# An antibody Fv at the surface of a TfoX/Sxy protein

The starting design was an antibody Fv that sat across a strand and loop of its target, a TfoX/Sxy family protein from Pseudomonadota. The structures and effects described here all came from computer prediction, and none was measured.

Target sequence: MAVSEDYVDYVRELLAWVTGLGSKRMFGGVGMSSEGVSFAVLIDDTLYLKADDRNRPMFEAGGAEIFSYQRQGKTQTMSYWSVPGDVLEDPDLLRQWAETALDAAFRAKR

Starting design: VH: QVQLVQSGAEVKKPGASVKVSCKASGYTFTDYGIVWVRQAPGQGLEWMGDLELDTDLIFYSENFKGRVTMTRDTSTSTVYMELSSLRSEDTAVYYCARFDGYKLKLDHWGQGTLVTVSS VL: DIQMTQSPSSLSASVGDRVTITCQASQDIYKHLSWYQQKPGKAPKLLIYYADKLADGVPSRFSGSGSGQDYTLTISSLQPEDFATYYCLQYRSVPATFGQGTKLEIK

The predicted pose of the binder on its target:
């Protein structure tokens, strides 16, 4: 699993409005944060946003899919949801989704 | 000063499991990733997987698919690696190491844990 | 998976010699490469990260270079404490992979 530098740069531009936007490498991708609080991950050139019970219904209605992987016949999931292409290409909608992910991230930080 | 202190050596029989701990200190535990690497006697280093502690994402080597489980206990700043269905080929020293994803370096290593698998 | 081919497998050298060790990746790893020194019975020690950046506390006789698929570790003037095994690691993609190692021995 990897993520291209071009994709990272592209997403950083789309999310440039995020206060204190930072990124750091991990072996399977890139984690993104606002003022050190993680709210998104980039895996296999796909943007995933953090979700909780409050923003998950909006993500599901928009066609997002939970990040999951197989491990010895079992599916494991993380509370990160993919951003569909049509959302990614709409700056206002992407910002709305990202803001709810930031809210979820800061609630979890408490 | 950053320290990673691992649990002591283990002797196991084939088919058993082993769980190795790695206790971190001297830094903010959740700001860094933890990587597991093993080294069989007289052999090179082999990456087993990593746990990114701020996102809880885990990536495993396919060479160990299904036999490795990585977990953490944030309250004690400790990560665990469990290897199941042990074989004689799993005899090795197991290391944990800290990954700094901002500076792109694997900068601090635990002292290693010898796991011996023998009949 | 990215294969790392490290050369040479072993090397004999004298104190004061200039030593070079190479790693070749099977595809571009965009300088996501690090070098480690390991002495018998000890954990690996980071020397160089991001291809060419010297880790804290590592003597300046160690240097790294390279880009794309080809990377080099150089020891400019070998010291007695430098006799060890050296490994490269690519961490661009999962699975991360080590070179097979280079054993540096005193001549």
């Amino acid at each position: 699993m990897a993520v291209s530098e071009d994709y990272v740069d592209y997403v950083r531009e789309l999310l440039a409005w995020v206060t204190g936007l930072g990124s750091k490498r991990m072996f399977g991708g890139v984690g993104m944060s606002s003022e050190g609080v993680s709210f998104a991950v980039l895996i296999d050139d796909t943007l995933y946003l953090k979700a909780d019970d409050r923003n998950r219904p909006m993500f599901e209605a928009g066609g997002a899919e939970i990040f999951s992987y197989q491990r010895q016949g079992k599916t494991q999931t993380m509370s990160y949801w993919s951003v569909p292409g049509d959302v990614l290409e709409d700056p206002d909608l992407l910002r709305q989704w990202a803001e709810t992910a930031l809210d979820a991230a800061f609630r979890a930080k408490r | 000063q950053v320290q990673l202190v691992q649990s002591g050596a283990e002797v196991k029989k084939p088919g058993a499991s082993v769980k190795v701990s790695c206790k971190a200190s001297g830094y903010t535990f959740t700001d860094y990733g933890i990587v597991w690497v093993r080294q069989a006697p007289g052999q090179g280093l082999e990456w087993m997987g990593d746990l990114e502690l701020d996102t809880d994402l885990i990536f495993y080597s396919e060479n160990f698919k299904g036999r490795v489980t990585m977990t953490r206990d944030t309250s004690t700043s400790t990560v665990y690696m469990e290897l199941s269905s042990l074989r004689s080929e799993d005899t090795a020293v197991y290391y944990c190491a800290r990954f700094d994803g901002y500076k792109l370096k694997l900068d601090h290593w635990g002292q290693g844990t010898l796991v011996t698998v023998s009949s | 998976d990215i294969q790392m081919t490290q050369s040479p497998s072993s090397l004999s050298a004298s104190v004061g010699d200039r030593v070079t060790i190479t790693c070749q990746a099977s595809q571009d790893i965009y300088k996501h490469l690090s070098w480690y020194q390991q002495k018998p019975g000890k954990a690996p020690k980071l020397l160089i990260y991001y291809a060419d950046k010297l880790a804290d506390g590592v003597p300046s006789r160690f240097s790294g270079s390279g880009s794309g698929q080809d990377y080099t570790l150089t020891i400019s003037s070998l010291q007695p404490e430098d006799f060890a095994t050296y490994y490269c690691l690519q961490y661009r993609s999962v699975p991360a992979t080590f070179g097979q190692g280079t054993k540096l021995e005193i001549k």

Binder residues carry H: for the heavy chain or L: for the light, and residues without a prefix belong to the target. Numbering runs sequentially along each chain, not by an antibody scheme.

The target's Phe27 lay between the two chains, surrounded by H:Val35, H:Trp47, H:Asp50, H:Phe99, L:Tyr91, L:Val94 and L:Ala96. CDR-H2 formed salt bridges with Lys24 and covered a hydrophobic patch around Met26. CDR-H3 ran alongside Arg25, while CDR-L3 reached the target's N-terminus. Each mutant was built on, and compared with, the baseline: the best design up to that point.

## Around Phe27 and the N-terminus

The first mutant had valine in place of H:Ile58, which grazed Tyr69, and glutamate in place of L:Tyr91, which rested against Phe27. It was predicted to bind about as well as the baseline. H:Val58 made only light contacts, and L:Glu91 still lay against Phe27, so an aromatic ring did not seem essential there, at least in this combination.

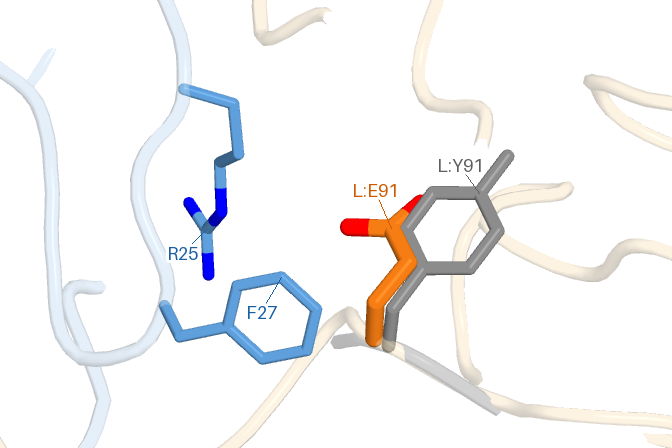
Glutamate in place of L:Tyr91 near Arg25 and Phe27, with the old side chain gray, the new one orange and target residues blue. The close-ups each come from a single predicted structure, whose polar contacts are dashed; the description keeps to bonds found in a majority of the models.

Next came isoleucine in place of L:Val94, a residue that touched Phe27 and shared a backbone hydrogen bond with Met1. With this mutation, affinity was expected to hold steady. Isoleucine kept both interactions and also reached Gly28, suggesting room for an extra carbon but little reward for it.

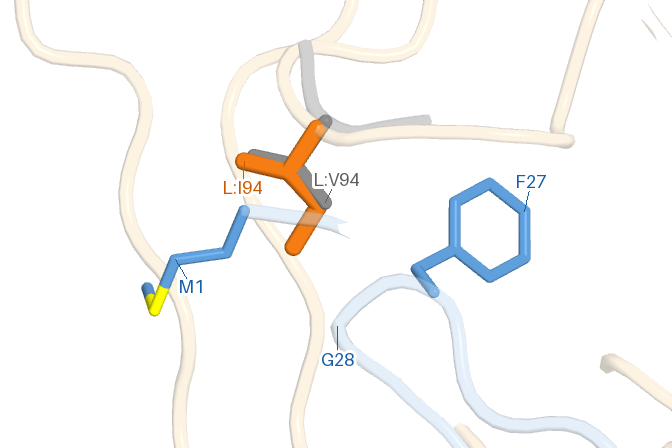
Isoleucine in place of L:Val94, with Met1, Phe27 and Gly28.

One mutant combined leucine in place of H:Phe59, which lay against Met1 and Gly28, with alanine in place of H:Phe99, which contacted Arg25 and Phe27. The pair appeared severely detrimental to predicted binding. No reliable pose emerged, so the new contacts could not be read. Removing aromatic surface from both sides of the Phe27 loop may have undermined the fit, but neither mutation could be blamed individually.

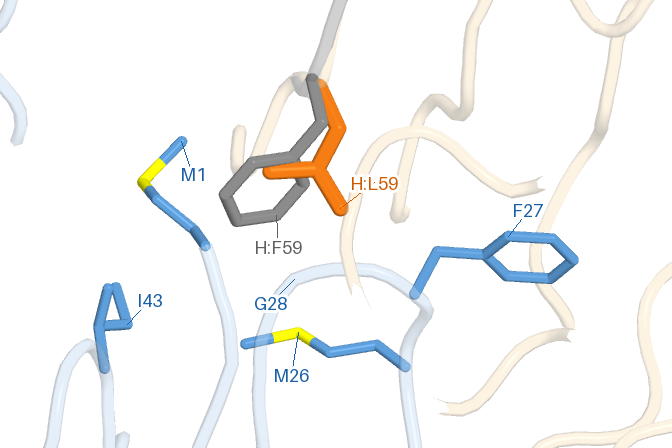
Leucine in place of H:Phe59, laid onto the earlier design's pose, with Met1, Met26, Phe27, Gly28 and Ile43.

Leucine in place of L:Val94 again changed the contact with Met1 and Phe27. Computed binding stayed put. Leucine preserved the backbone hydrogen bond and nestled against Met1, Phe27 and Gly28. The site apparently accepted differently branched aliphatic side chains about equally.

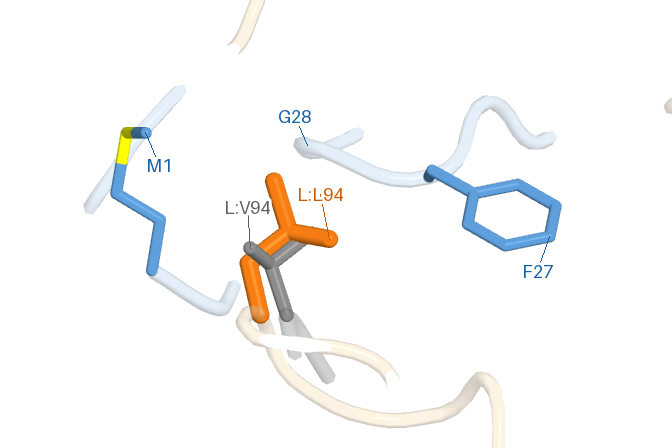
Leucine in place of L:Val94, with Met1, Phe27 and Gly28.

L:Arg92 hydrogen-bonded to the backbone of Val3, but also sat near the like-charged Arg25. Glutamine in place of L:Arg92 was paired with isoleucine in place of L:Val94, beside Met1 and Phe27. In the model, the binder came out no better or worse. Isoleucine behaved as before, while glutamine only brushed Ala2, Val3 and Arg25. Any relief from charge repulsion may have been offset by the lost hydrogen bond.

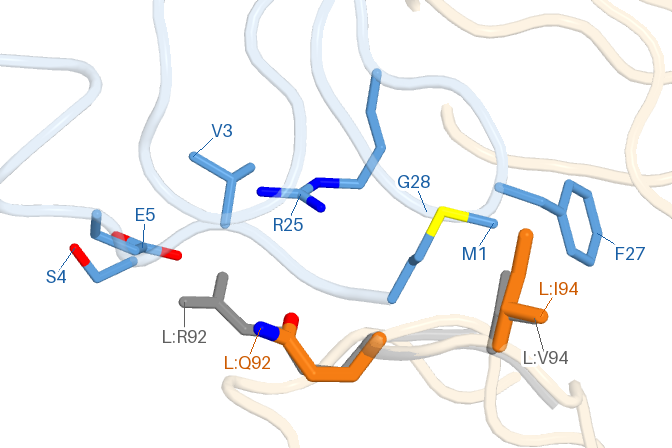
Glutamine in place of L:Arg92 and isoleucine in place of L:Val94, with Met1, Val3, Ser4, Glu5, Arg25, Phe27 and Gly28.

## The Lys24 and Arg25 strand and its neighbors

Aspartate in place of H:Glu52 shortened a side chain that formed a salt bridge with Lys24 and touched Met26. This was likely a better binder, by the prediction, and it became the baseline. Aspartate kept both contacts. In addition, H:Asp54 settled against Lys24, H:Phe59 met Tyr69, and H:Tyr60 gained a backbone hydrogen bond to Tyr69. The shorter acid may have let CDR-H2 sit more snugly while keeping its charge partner.

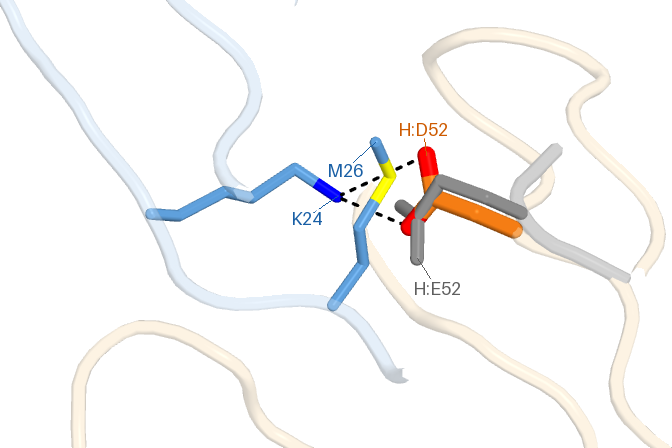
Aspartate in place of H:Glu52, with Lys24 and Met26.

In this baseline, L:Val94 touched Gly28 as well as Phe27 and still bonded to Met1. Should the binder carry serine in place of L:Val94, its affinity was predicted to fall. Serine made backbone hydrogen bonds with Met1 and Phe27 but lost the packing, and the Tyr69 contacts of H:Phe59 and H:Tyr60 disappeared. A small polar group was probably a poor substitute for hydrophobic cover.

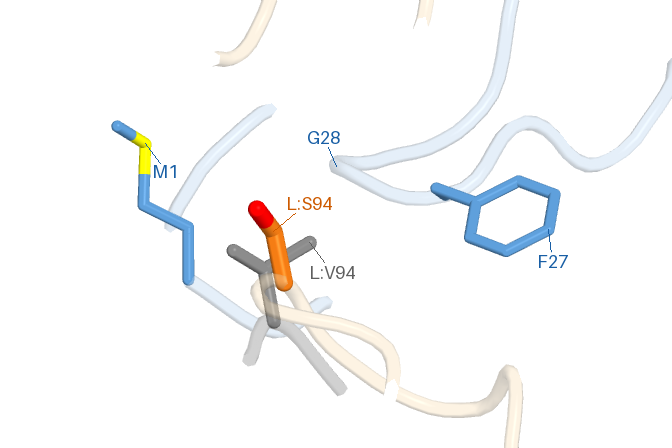
Serine in place of L:Val94, with Met1, Phe27 and Gly28.

H:Gly101 shared a backbone hydrogen bond with Arg25, and L:His32 leaned on the same residue. Alanine in place of H:Gly101, together with threonine in place of L:His32, appeared highly detrimental to modelled binding. Alanine touched Lys24 but lost the bond to Arg25, and threonine made no lasting contact with the target. Glycine permits close approaches and backbone angles that alanine resists, which could explain the loss, though the histidine's removal could too.

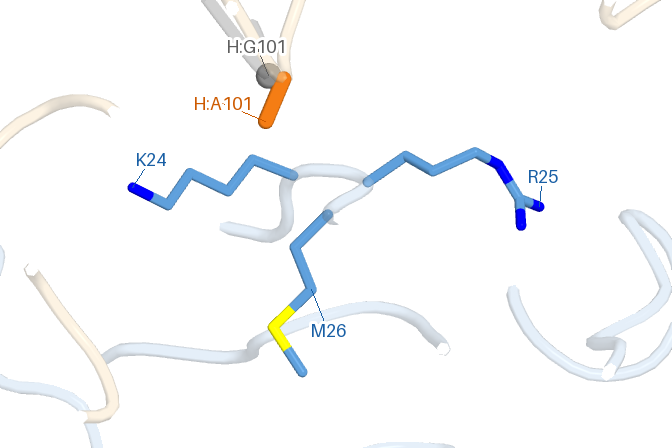
Alanine in place of H:Gly101, with Lys24, Arg25 and Met26.

Tyrosine in place of L:Arg92 replaced the side chain that bonded to Val3 and lay close to Arg25. Predicted binding went up, and the mutation joined H:Asp52 in the baseline. Tyrosine gave up the hydrogen bond and rested against Ala2. Since glutamine had also removed the positive charge without a gain, albeit in a double mutant, the ring's packing probably mattered alongside any reduced repulsion.

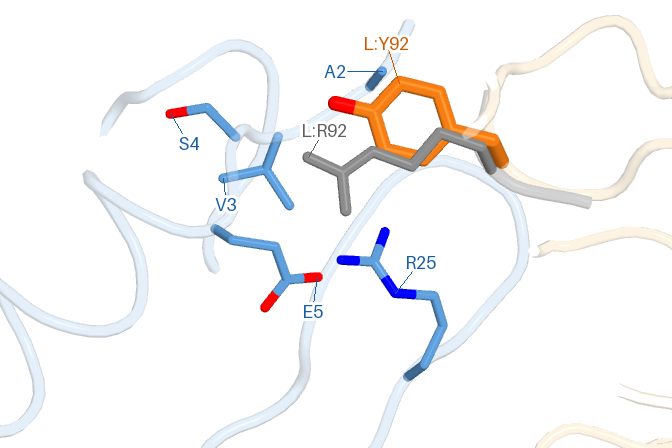
Tyrosine in place of L:Arg92, with Ala2, Val3, Ser4, Glu5 and Arg25.

Serine in place of H:Asp31 altered a CDR-H1 residue whose contact with Lys24 was a backbone hydrogen bond. In the model, this left the binder neither stronger nor weaker. The bond survived, consistent with an interaction that did not need the acidic side chain.

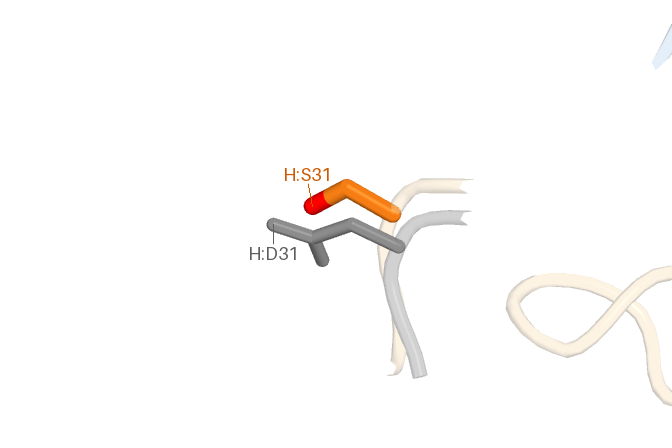
Serine in place of H:Asp31, with no target residue close enough to be drawn.

## CDR-L3 and CDR-H2 beside Met26 and Phe27

Lysine in place of L:Tyr91 changed one of the rings lying against Phe27. The prediction made it a much poorer binder than the baseline. Lysine still touched Phe27, and L:Val94 shifted its packing from Gly28 to Met1, changes too modest to explain the drop. Glutamate had been tolerated in an earlier double mutant, so the sign of the charge may have mattered, given the nearby Arg25.

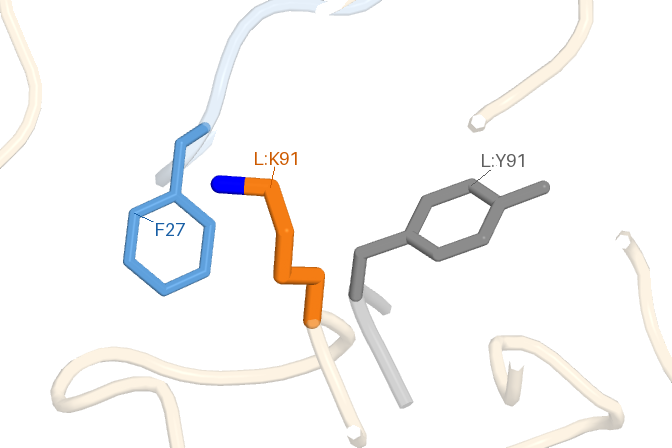
Lysine in place of L:Tyr91, with Phe27.

Phenylalanine in place of L:Val94 brought a ring to the position that contacted Met1, Phe27 and Gly28. With it, affinity was expected to fall. The backbone bond held and the ring lay against Met1 and Gly28, but contact with Phe27 was lost. It was probably too bulky or rigid for the space that valine, isoleucine and leucine had filled.

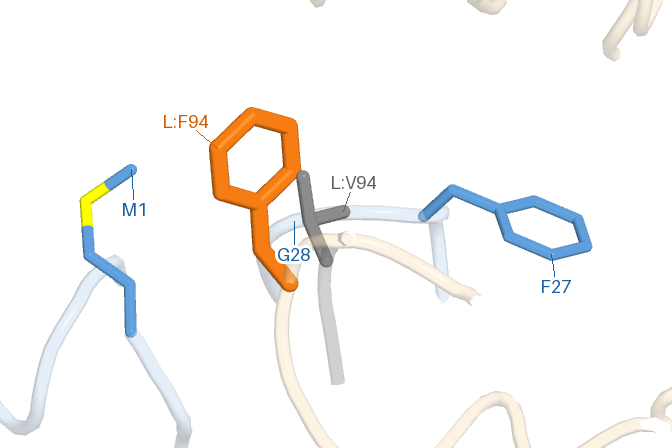
Phenylalanine in place of L:Val94, with Met1, Phe27 and Gly28.

H:Leu57 sat in the hydrophobic patch formed by Met26, Val41, Phe67 and Met78. Glycine in place of H:Leu57 appeared detrimental to computed binding. It only skimmed Met26 and Met78, and H:Trp47 lost contact with Phe27. New hydrogen bonds, from H:Asp54 to Ser38 and from L:Ser93 to Met1, seemingly could not make up for leaving the patch unfilled.

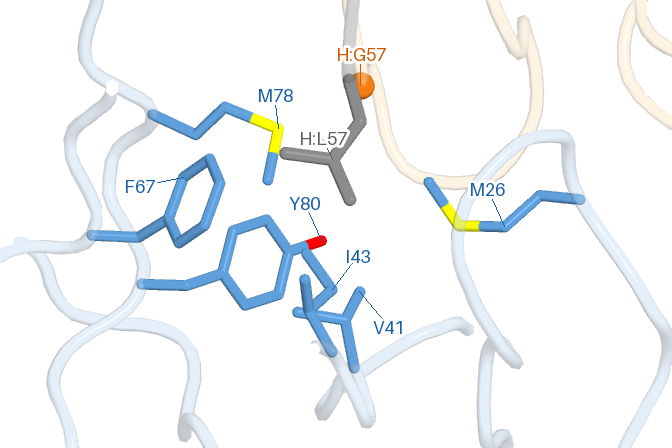
Glycine in place of H:Leu57, with Met26, Val41, Ile43, Phe67, Met78 and Tyr80.

With lysine in place of L:Val94, the neighbor of Met1, Phe27 and Gly28, predicted binding went down sharply. Lysine touched Phe27 and hydrogen-bonded to its backbone, but the bond to Met1 was gone. So was the distant salt bridge between H:Asp52 and Lys24. A long, charged side chain at this largely nonpolar site may have displaced the whole pose.

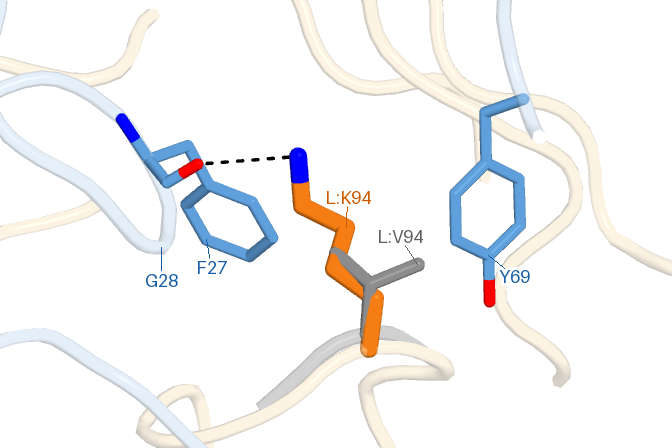
Lysine in place of L:Val94, with the old binder laid onto the new pose, near Phe27, Gly28 and Tyr69.

Lysine in place of H:Leu57 altered the contact with Met26, Val41, Phe67 and Met78. In the model, it left the binder far worse at binding. Lysine retained Met26 and Met78 and bonded to the backbone of Phe27, but lost Val41 and Phe67, and H:Trp47 again parted from Phe27. Several hydrogen bonds formed elsewhere, yet placing a charge in this greasy patch apparently cost more than leaving it empty.

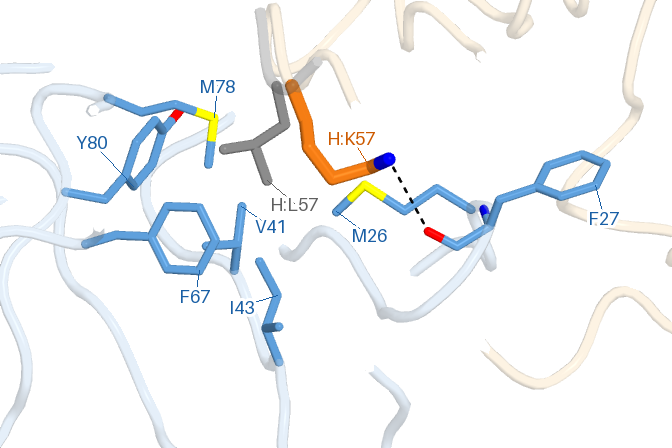
Lysine in place of H:Leu57, with Met26, Phe27, Val41, Ile43, Phe67, Met78 and Tyr80.

## The heavy-chain loops along Lys24 and Arg25

Glutamate in place of H:Leu104, which lay against Arg25, was combined with isoleucine in place of L:Val94, beside Met1, Phe27 and Gly28. This mutant was predicted to bind better than the baseline, and both mutations were carried forward. H:Glu104 still rested on Arg25, and L:Ile94 packed against Met1 and Phe27. L:His32 gained a hydrogen bond to Glu5, and L:Tyr91 reached Arg25.

An acid beside arginine is a plausible benefit, although no salt bridge appeared. Isoleucine alone had been neutral on an earlier baseline, which hints at the glutamate, but that mutation was never tested by itself.

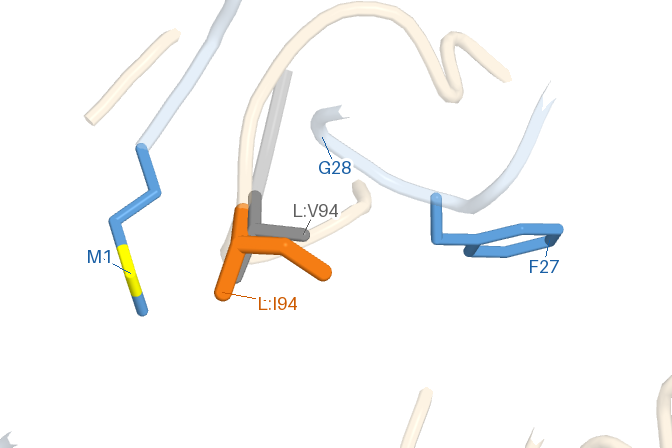
Isoleucine in place of L:Val94, with Met1, Phe27 and Gly28.

Tryptophan in place of H:Phe99 enlarged a ring that now contacted Arg25, Met26 and Phe27. Affinity was expected to hold steady with this change. Tryptophan stayed against Arg25 and Phe27 and added a hydrogen bond to the Arg25 backbone, while both it and H:Thr55 lost touch with Met26. The gains and losses may simply have balanced.

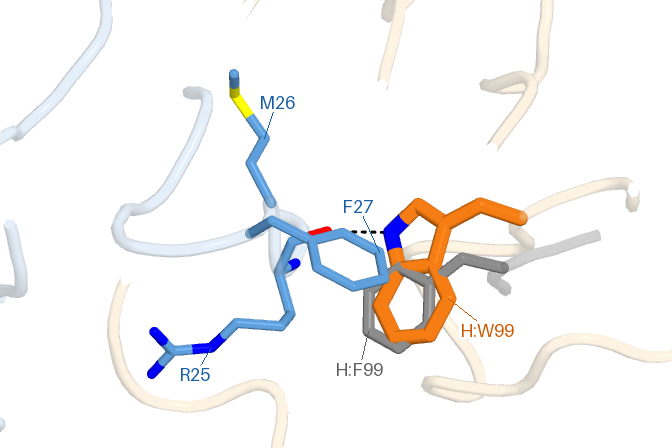
Tryptophan in place of H:Phe99, with Arg25, Met26 and Phe27.

Lysine in place of H:Asp31 reversed the charge of a residue that by now only grazed Lys24. It appeared inconsequential for predicted binding. Lysine's contact was just as faint, and together with the serine result this suggested that the side chain lay outside the working interface.

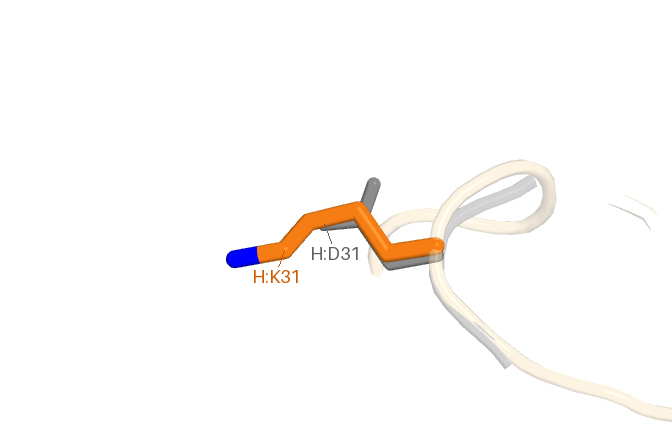
Lysine in place of H:Asp31, with no target residue close enough to be drawn.

## What the target wants from a binder

The best design overall carried H:Asp52, H:Glu104, L:Tyr92 and L:Ile94. It was predicted to bind far better than the starting design, and its interface was modelled with confidence.

Final design: VH: QVQLVQSGAEVKKPGASVKVSCKASGYTFTDYGIVWVRQAPGQGLEWMGDLDLDTDLIFYSENFKGRVTMTRDTSTSTVYMELSSLRSEDTAVYYCARFDGYKEKLDHWGQGTLVTVSS VL: DIQMTQSPSSLSASVGDRVTITCQASQDIYKHLSWYQQKPGKAPKLLIYYADKLADGVPSRFSGSGSGQDYTLTISSLQPEDFATYYCLQYYSIPATFGQGTKLEIK

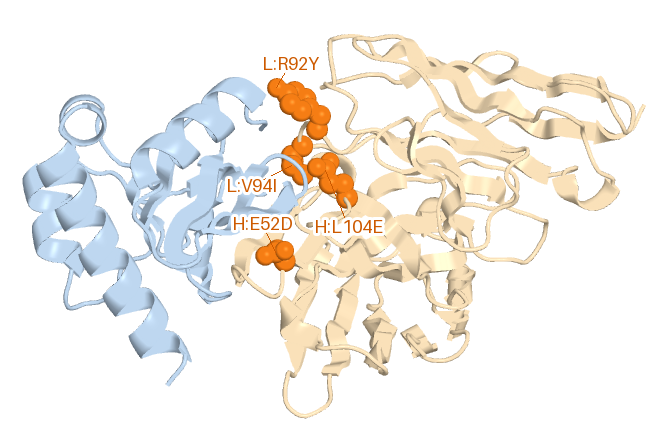
The final complex, with the target pale blue, the binder pale orange and side chains that differ from the start as orange spheres.

The predictions favored an interface centered on Phe27 and the strand leading into it. Phe27 was well served by a mostly nonpolar enclosure, with a medium-sized aliphatic residue at light position 94: valine, isoleucine or leucine. Either phenylalanine or tryptophan suited heavy position 99. The patch of Met26, Val41, Phe67 and Met78 favored hydrophobic filling by H:Leu57, and the N-terminus favored tyrosine at light position 92.

For the basic strand, the predictions favored acidic neighbors. Aspartate beat glutamate at heavy position 52, sharing Lys24 with H:Asp54, and H:Glu104 beside Arg25 was part of an improved pair. Heavy position 31 seemed free to vary.

They disfavored lysine at heavy position 57 and light positions 91 and 94 most clearly, along with glycine at heavy 57 and serine or phenylalanine at light 94. H:Phe59 with H:Phe99, and H:Gly101 with L:His32, also looked worth preserving, though that evidence came from paired mutations. Throughout, added hydrogen bonds did not rescue predicted binding when a hydrophobic site lost its fit.